The starting design was an antibody Fv directed against an acyl carrier protein from the Asgard group.

Target sequence: MSKLGRFNQLVCEVFKVNESDLSDSATPDDIEDWDSVTHMDLMALFEEEWALGLDVEEITEMTSIGLMKEILRKHGVDL

Starting design: VH: EVKLVESGGDLVKPGGSLKLSCAASGFTFSSYSMSWVRQTPDKRLEWVATIYVRRSSTYYPDSVKGRFTISRDNAKNTLYLQIDSLKSEDTAIYFCARLGPFDVMDYWGQGTSVTVSS VL: DIVMTQSPATLSVTPGDRVSLSCRASQTVYLFVHWYQQKSHESPRLLIKFGKLLESGIPSRFSGSGSGSDFTLSINSVEPEDVGVYYCQNDFTVYSTFGGGTKLEIK

Folding the sequences together gives this model.
Amino acid sequence: MSKLGRFNQLVCEVFKVNESDLSDSATPDDIEDWDSVTHMDLMALFEEEWALGLDVEEITEMTSIGLMKEILRKHGVDL
Amino acid sequence: EVKLVESGGDLVKPGGSLKLSCAASGFTFSSYSMSWVRQTPDKRLEWVATIYVRRSSTYYPDSVKGRFTISRDNAKNTLYLQIDSLKSEDTAIYFCARLGPFDVMDYWGQGTSVTVSS
Amino acid sequence: DIVMTQSPATLSVTPGDRVSLSCRASQTVYLFVHWYQQKSHESPRLLIKFGKLLESGIPSRFSGSGSGSDFTLSINSVEPEDVGVYYCQNDFTVYSTFGGGTKLEIK
């Protein structure tokens, strides 16, 4: 599975949405199950999946699906 | 400039009702979730209602659930709080607040005073 | 409900002092603690978000630290304009709660 495919799978699983719901512009206001708890669940999964260390600024800047991808790419995750 | 102005606070008797308003300007109101927070006479802050942009879903603590109703009119850039079955413990200054990412309250209004007294 | 406990209740200081205000959560709230300043006859103002991130426009003498259940707001050199009450808040769940506040006053 591609890293983008795996990213989509993790996000859809945690936020309980379909890939069709994952536009780069989607935010917590657009996705009902995206809250502080599920956000941290997802961050833990990203850190485990790709052996990352995300800091507080990075975690809190992931305010859209597109921003998540952007920050992960900065860590060398080839999305 | 983000600005939030509450109104509608009054002196009311127990069992009465009141509707508070919060007029918003300086930002795209319809794009932001909003909350009401009250400050009781002992200076404690208590969150009492949130309305999210998505599906206009609403949330309340048990202390006010069933008596308080948060609503919004995006055409008028106005947030509301309907307060029914008023009790003496509802005496407070009521603030509206705009929610940033992960519900951080990044802007607060100046507050409107509600006093419940027989 | 997650209980937020602030200490001390009151701090009386001299301008230039370094001060620390404590906020403790009854369970882990990870990084979801925010600090607000309320000056006399004013509404609260956001100072620190997510435990340590300084809000735009807030002087750099303010800082935050901690994670999990134990959080600290520090003022490295208190100025007279810092007089007020400081509140911590958790929003780890939608059911947000505030600490009881710490009043900062000048001797």

Residues are numbered sequentially along each chain, with HC and LC marking the antibody's heavy and light chains and unprefixed contact partners belonging to the target. All structures were computed, and every verdict on binding came from a predicted score for the interface, with nothing measured.

The light chain lay across the target's helices. LC Phe32 rested on Ser36 and Met40, LC Phe92 on Val37, and LC Phe50 on Thr60, while LC Leu31, Lys52 and Leu53 gathered around Val56, with the leucines also reaching Ile59 and Glu57. From CDR-H3, HC Phe102 met His39 and HC Pro101 met Thr63. CDR-H2 faced an acidic loop, placing HC Val53 against Asp29 and HC Arg54 against Glu32. Each mutant was built on, and compared with, the best design so far, called the baseline.

The first mutant, HC F102V, ranked far worse. The CDR-H3 phenylalanine had leaned on His39, and with valine there the complex could not be modelled with confidence. A short, branched side chain probably could not span the distance covered by the ring.

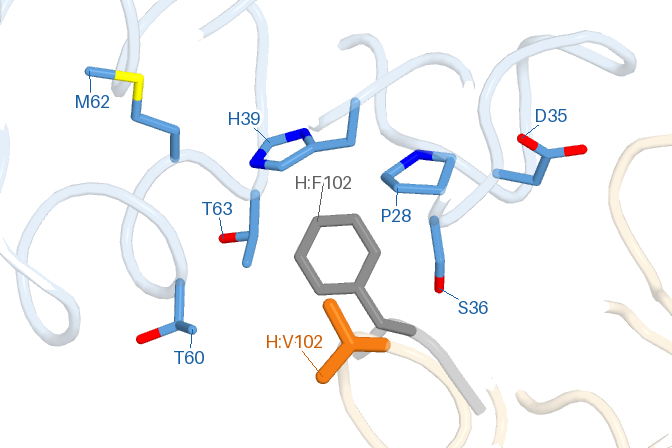
HC F102V on the baseline pose near target Ser36, His39 and Thr60, with the old side chain gray, the new one orange and target residues blue. Throughout, dashed lines are the polar contacts of just the one model drawn; the text follows the consensus of the predictions, so the two can differ.

Combining HC S31T with LC F50V and K52Y made the modelled interaction much weaker. HC Ser31 had only grazed Asp29, whereas the two CDR-L2 residues had covered Thr60 and Val56. No reliable pose emerged, so the damage could not be traced to one swap.

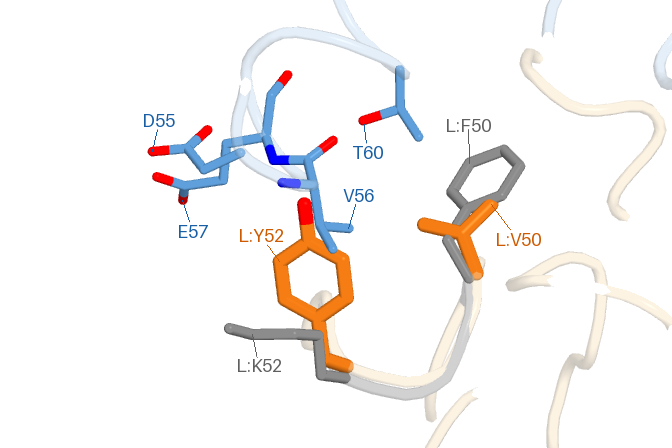
LC F50V and K52Y overlaid on the baseline pose, with target Val56, Glu57 and Thr60.

HC S31Y, LC L53V and LC D91Y together were also far inferior by the score, and again left the binding mode uncertain. They shortened the leucine lying on Val56 and Glu57 and put large rings where small residues had skimmed Asp29 and Ser36. Lost packing or crowding could have been responsible.

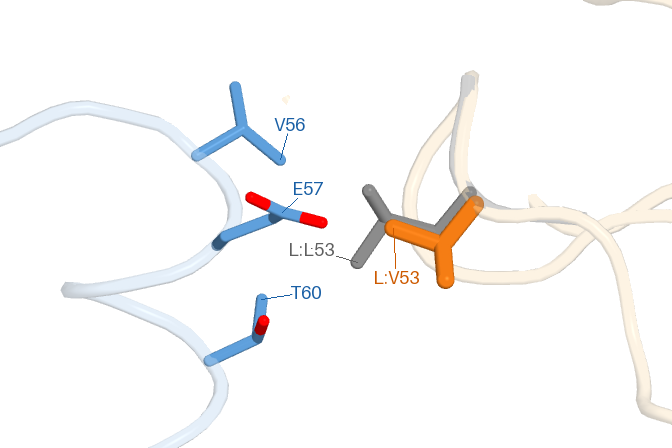
LC L53V superimposed on the baseline pose beside target Val56, Glu57 and Thr60.

HC F102L was expected to reduce affinity. Leucine kept the contact with His39 and reached Thr60, but LC Leu31 came away from Val56. Since leucine cost less than valine had, size seemed to matter here, and a flat ring probably suited the histidine best.

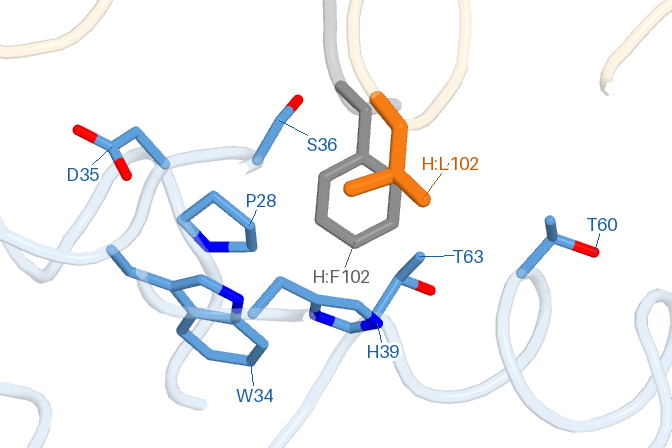
HC F102L among target residues including Ser36, His39 and Thr60.

HC Y52R, in CDR-H2, ranked better and became the baseline. Neither tyrosine nor arginine held a lasting contact with the target, but nearby HC Arg54 gained a salt bridge to Asp30. The benefit may have been indirect, arising from a shift in the CDR or from extra positive charge facing the acidic loop.

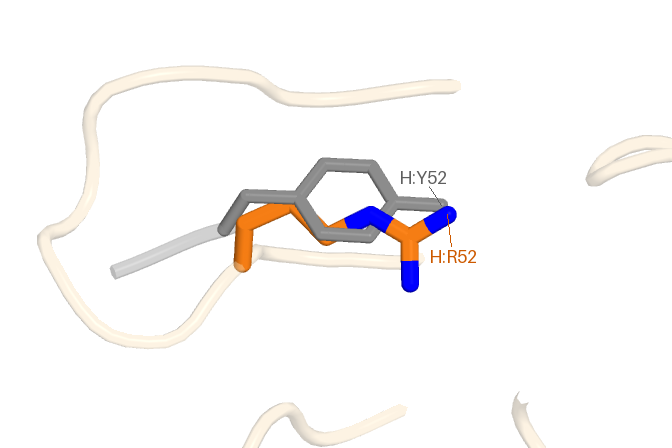
HC Y52R, with no target residue near enough to be drawn.

With HC S33N, LC F50Q and LC T93G, the modelled interaction became weaker. The antibody adopted a different pose, in which LC Gln50 only brushed Pro28 and Thr63 instead of covering Thr60 as the phenylalanine had. HC Asn33 lost the serine's faint contact with Asp29, although LC Gly93 gained a backbone hydrogen bond to Ser36. Loss of the aromatic ring was a plausible, unisolated cause.

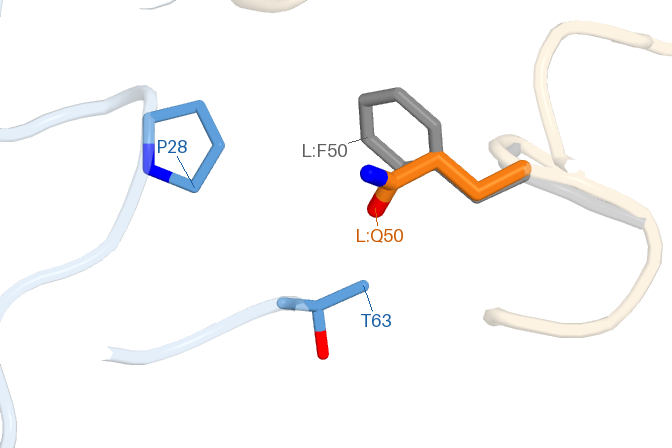
LC F50Q near target Pro28 and Thr63, with the earlier binder laid onto the new pose.

The pair HC R54A and LC F92W left the ranking essentially unchanged. Alanine gave up the salt bridge to Asp30 but formed a main-chain hydrogen bond with Asp29, while HC Arg52, Arg55 and Ser57 found new contacts at Pro28 and Glu32. In CDR-L3, tryptophan added Met40 to the phenylalanine's contacts with Ser36 and Val37. Gains and losses may have cancelled, and neither swap was retained at this stage.

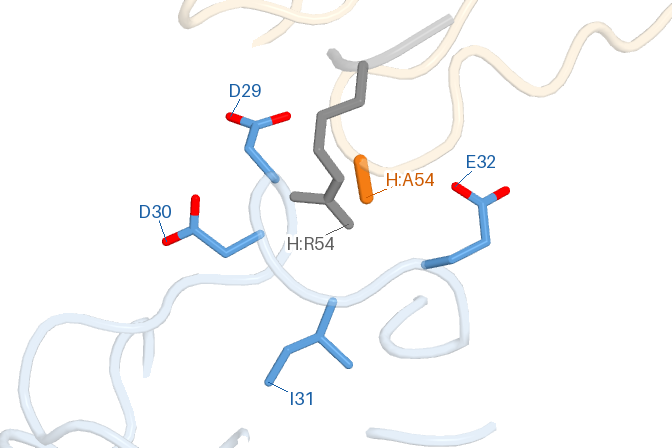
HC R54A beside target Asp29, Asp30 and Glu32, with the earlier binder laid onto the new pose.

A mutant carrying HC V53Y, LC K52I and LC F92K likewise ranked level with the baseline and was set aside. HC Tyr53 and LC Ile52 preserved their predecessors' contacts with Asp29 and Val56. LC Lys92 kept Val37 but let go of Ser36, and HC Arg55 gained a hydrogen bond to the Asp29 backbone. These positions appeared to allow some latitude.

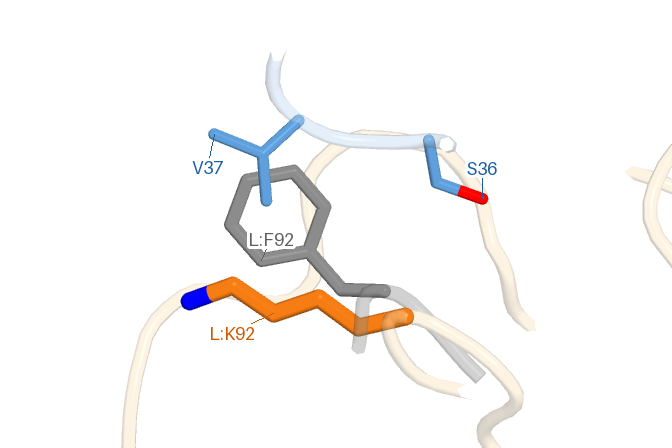
LC F92K next to target Ser36 and Val37.

HC S57K, LC D91T and LC F92W were together expected to enhance affinity, and all were carried forward. Where serine had made no stable contact, HC Lys57 formed a salt bridge with Glu32. LC Thr91 turned the aspartate's glancing contact with Ser36 into a backbone hydrogen bond, LC Trp92 again extended to Met40, and HC Phe102 gained Asp35 and Ser36. Adding a positive charge and removing a negative one made sense against an acidic target, though no swap could be credited individually.

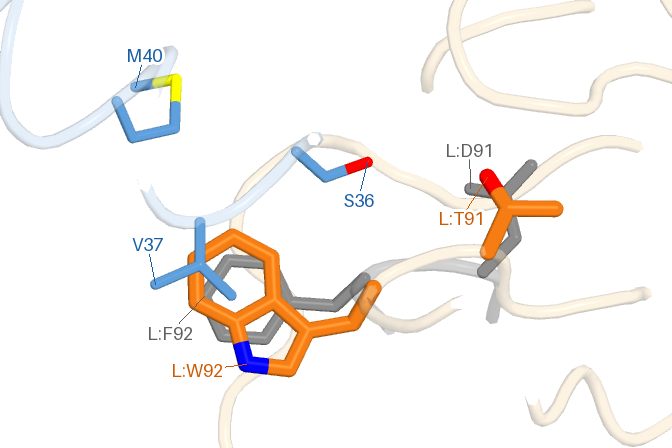
LC D91T and F92W with target Ser36, Val37 and Met40.

LC K52V with LC T91S made no real difference to the score, and the baseline stood. Valine lay against Val56 as lysine had, suggesting that this contact needed hydrocarbon more than charge. Serine kept the hydrogen bond to Ser36, so the threonine's methyl group seemed dispensable.

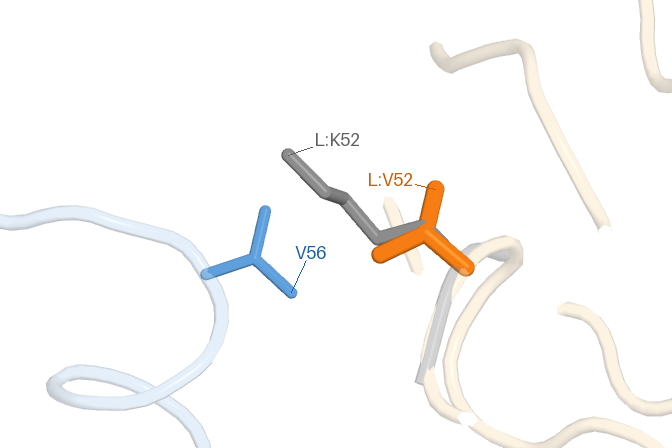
LC K52V alongside target Val56.

The combination of HC S33N, HC F102H and LC W92Y ranked far worse. HC Asn33 lost the hydrogen bond that serine now made to Asp29. HC His102 stayed on Ser36 and His39, even hydrogen bonding to the former, but relinquished Pro28 and Asp35. LC Tyr92 fell short of Met40, which LC Tyr30 picked up. The new polar bond apparently could not offset these scattered losses.

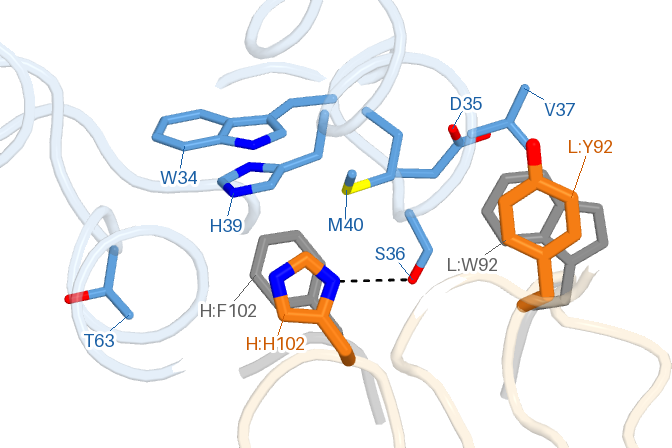
HC F102H and LC W92Y around target Ser36, Val37, His39 and Met40.

HC S33W, in CDR-H1, was superior by the score and was adopted. Tryptophan maintained a hydrogen bond to Asp29 while adding packing against both Pro28 and Asp29. HC Val53 and Arg54 gained backbone hydrogen bonds to Asp29, the valine giving up its packing there, and HC Phe102 exchanged Asp35 for Thr60. The indole probably suited this spot because it offered both a hydrogen-bond donor and a broad face for the proline.

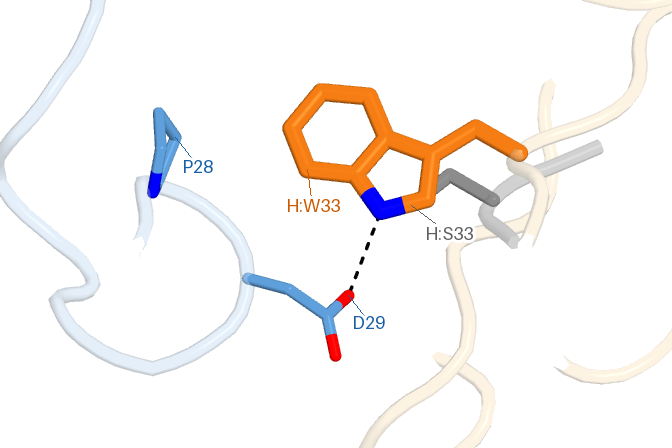
HC S33W against target Pro28 and Asp29.

LC F50W was expected to reduce affinity sharply. The new ring sat on Thr60 just as the old one had, and HC Arg54 even gained a salt bridge to Asp29, so the contacts did not explain the drop. Together with the earlier valine and glutamine mutants, it suggested a site closely matched to phenylalanine.

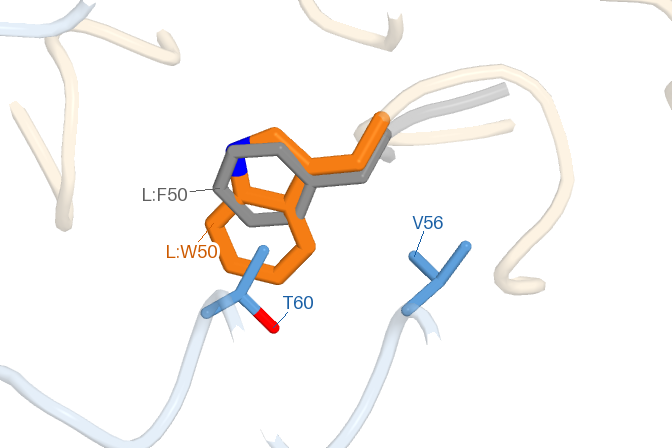
LC F50W with target Val56 and Thr60.

When HC R54A was paired with LC Y30E, the modelled interaction grew stronger, and both swaps entered the baseline. Alanine lost the arginine's contacts with Asp30 but retained the packing and backbone hydrogen bond at Asp29. In CDR-L1, glutamate lay against Met40, presumably through its methylene groups, where tyrosine had no persistent contact. Since R54A had earlier been part of a neutral mutant, Y30E may have contributed, but the backgrounds differed and the effects could not be separated.

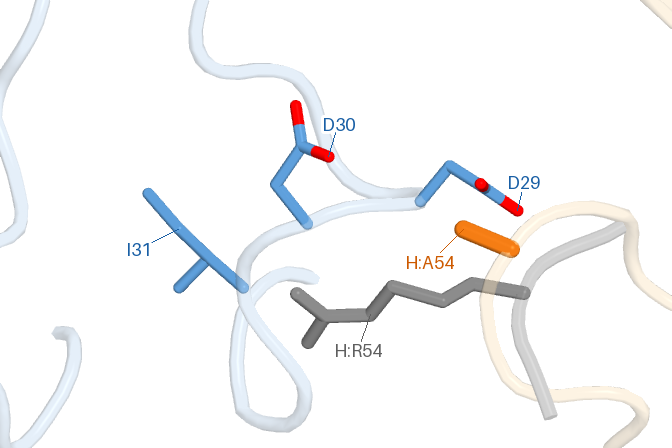
HC R54A by target Asp29, Asp30 and Ile31.

HC V53T, HC R55K and LC F32N gave a far inferior score. HC Thr53 still hydrogen bonded to Asp29, but HC Ala54 no longer did, and HC Lys55 lost the arginine's slight contact with the loop. LC Asn32 scarcely reached Ser36 and Met40, which the phenylalanine had covered, while LC Leu31 slipped off Ile59 and LC Trp92 off Ser36. A small amide was probably a poor substitute for that ring, although CDR-H2 had been disturbed too.

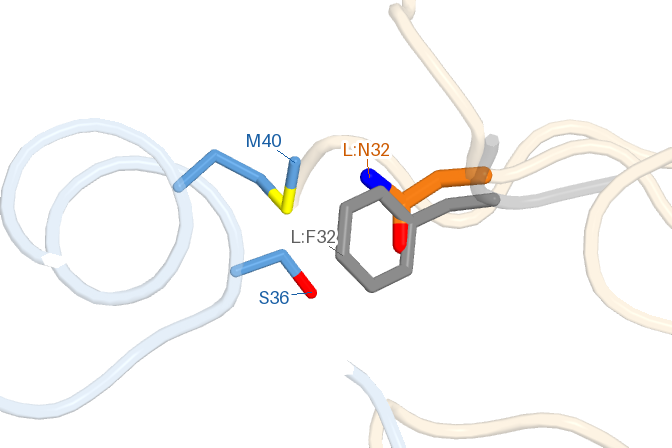
LC F32N facing target Ser36 and Met40.

The mutant with HC R52I, LC E30W and LC F32S ranked far worse as well, yielding no trustworthy pose. It removed an arginine at the fringe of Pro28, Asp29 and Glu32 and replaced two residues that lay on Met40. The result was consistent with a need for LC Phe32, without proving it.

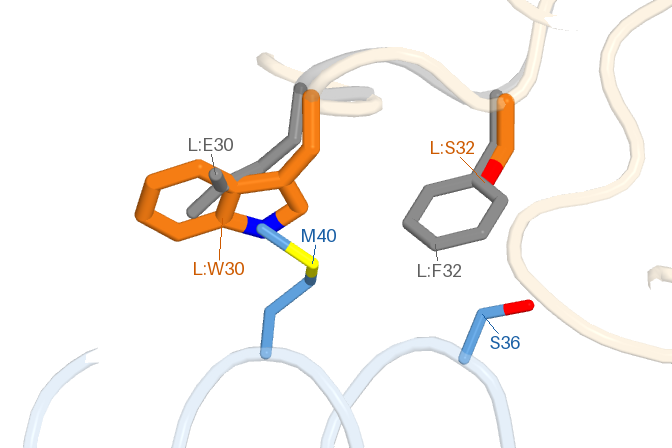
LC E30W and F32S overlaid on the baseline pose near target Ser36 and Met40.

LC G51A with LC K52V was expected to leave affinity about the same, and was not kept. Neither glycine nor alanine engaged the target, and valine once more stood in for lysine at Val56. LC Leu31 lost its contact with Ile59, at no evident net cost.

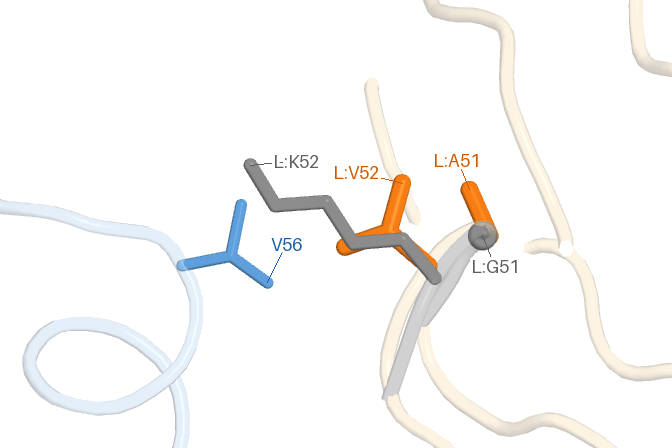
LC G51A and K52V near target Val56.

The best design overall was therefore the baseline carrying HC S33W, Y52R, R54A and S57K with LC Y30E, D91T and F92W. It ranked far better than the start, and its interface was predicted with confidence.

Final design: VH: EVKLVESGGDLVKPGGSLKLSCAASGFTFSSYWMSWVRQTPDKRLEWVATIRVARSKTYYPDSVKGRFTISRDNAKNTLYLQIDSLKSEDTAIYFCARLGPFDVMDYWGQGTSVTVSS VL: DIVMTQSPATLSVTPGDRVSLSCRASQTVELFVHWYQQKSHESPRLLIKFGKLLESGIPSRFSGSGSGSDFTLSINSVEPEDVGVYYCQNTWTVYSTFGGGTKLEIK

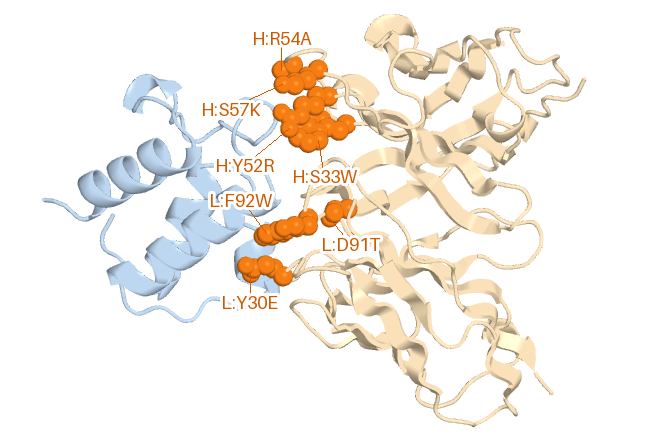
The whole final complex, with the target pale blue, the binder pale orange and side chains that differ from the start as orange spheres.

Overall, the predictions favored a binder that covered the target's helices with nonpolar side chains and met its acidic loop with hydrogen bonds and selected positive charges. On the helices, this meant phenylalanine at HC 102 against His39, at LC 50 against Thr60 and probably at LC 32 against Ser36 and Met40, with the LC 31 and 53 leucines around Val56. The best design also placed a small hydroxyl-bearing residue at LC 91, tryptophan at LC 92 over Val37 and Met40, and glutamate at LC 30, though none was tested alone. At the loop, the predictions favored tryptophan at HC 33 over Pro28 and Asp29, backbone hydrogen bonds from HC 53 and 54 to Asp29, arginine at HC 52 and, less certainly, lysine at HC 57 opposite Glu32. HC 54 did not need a long side chain, and LC 52 accepted lysine, isoleucine or valine. The swaps to avoid, by these predictions, were those that made the three phenylalanines smaller or more polar, or enlarged LC Phe50 to tryptophan.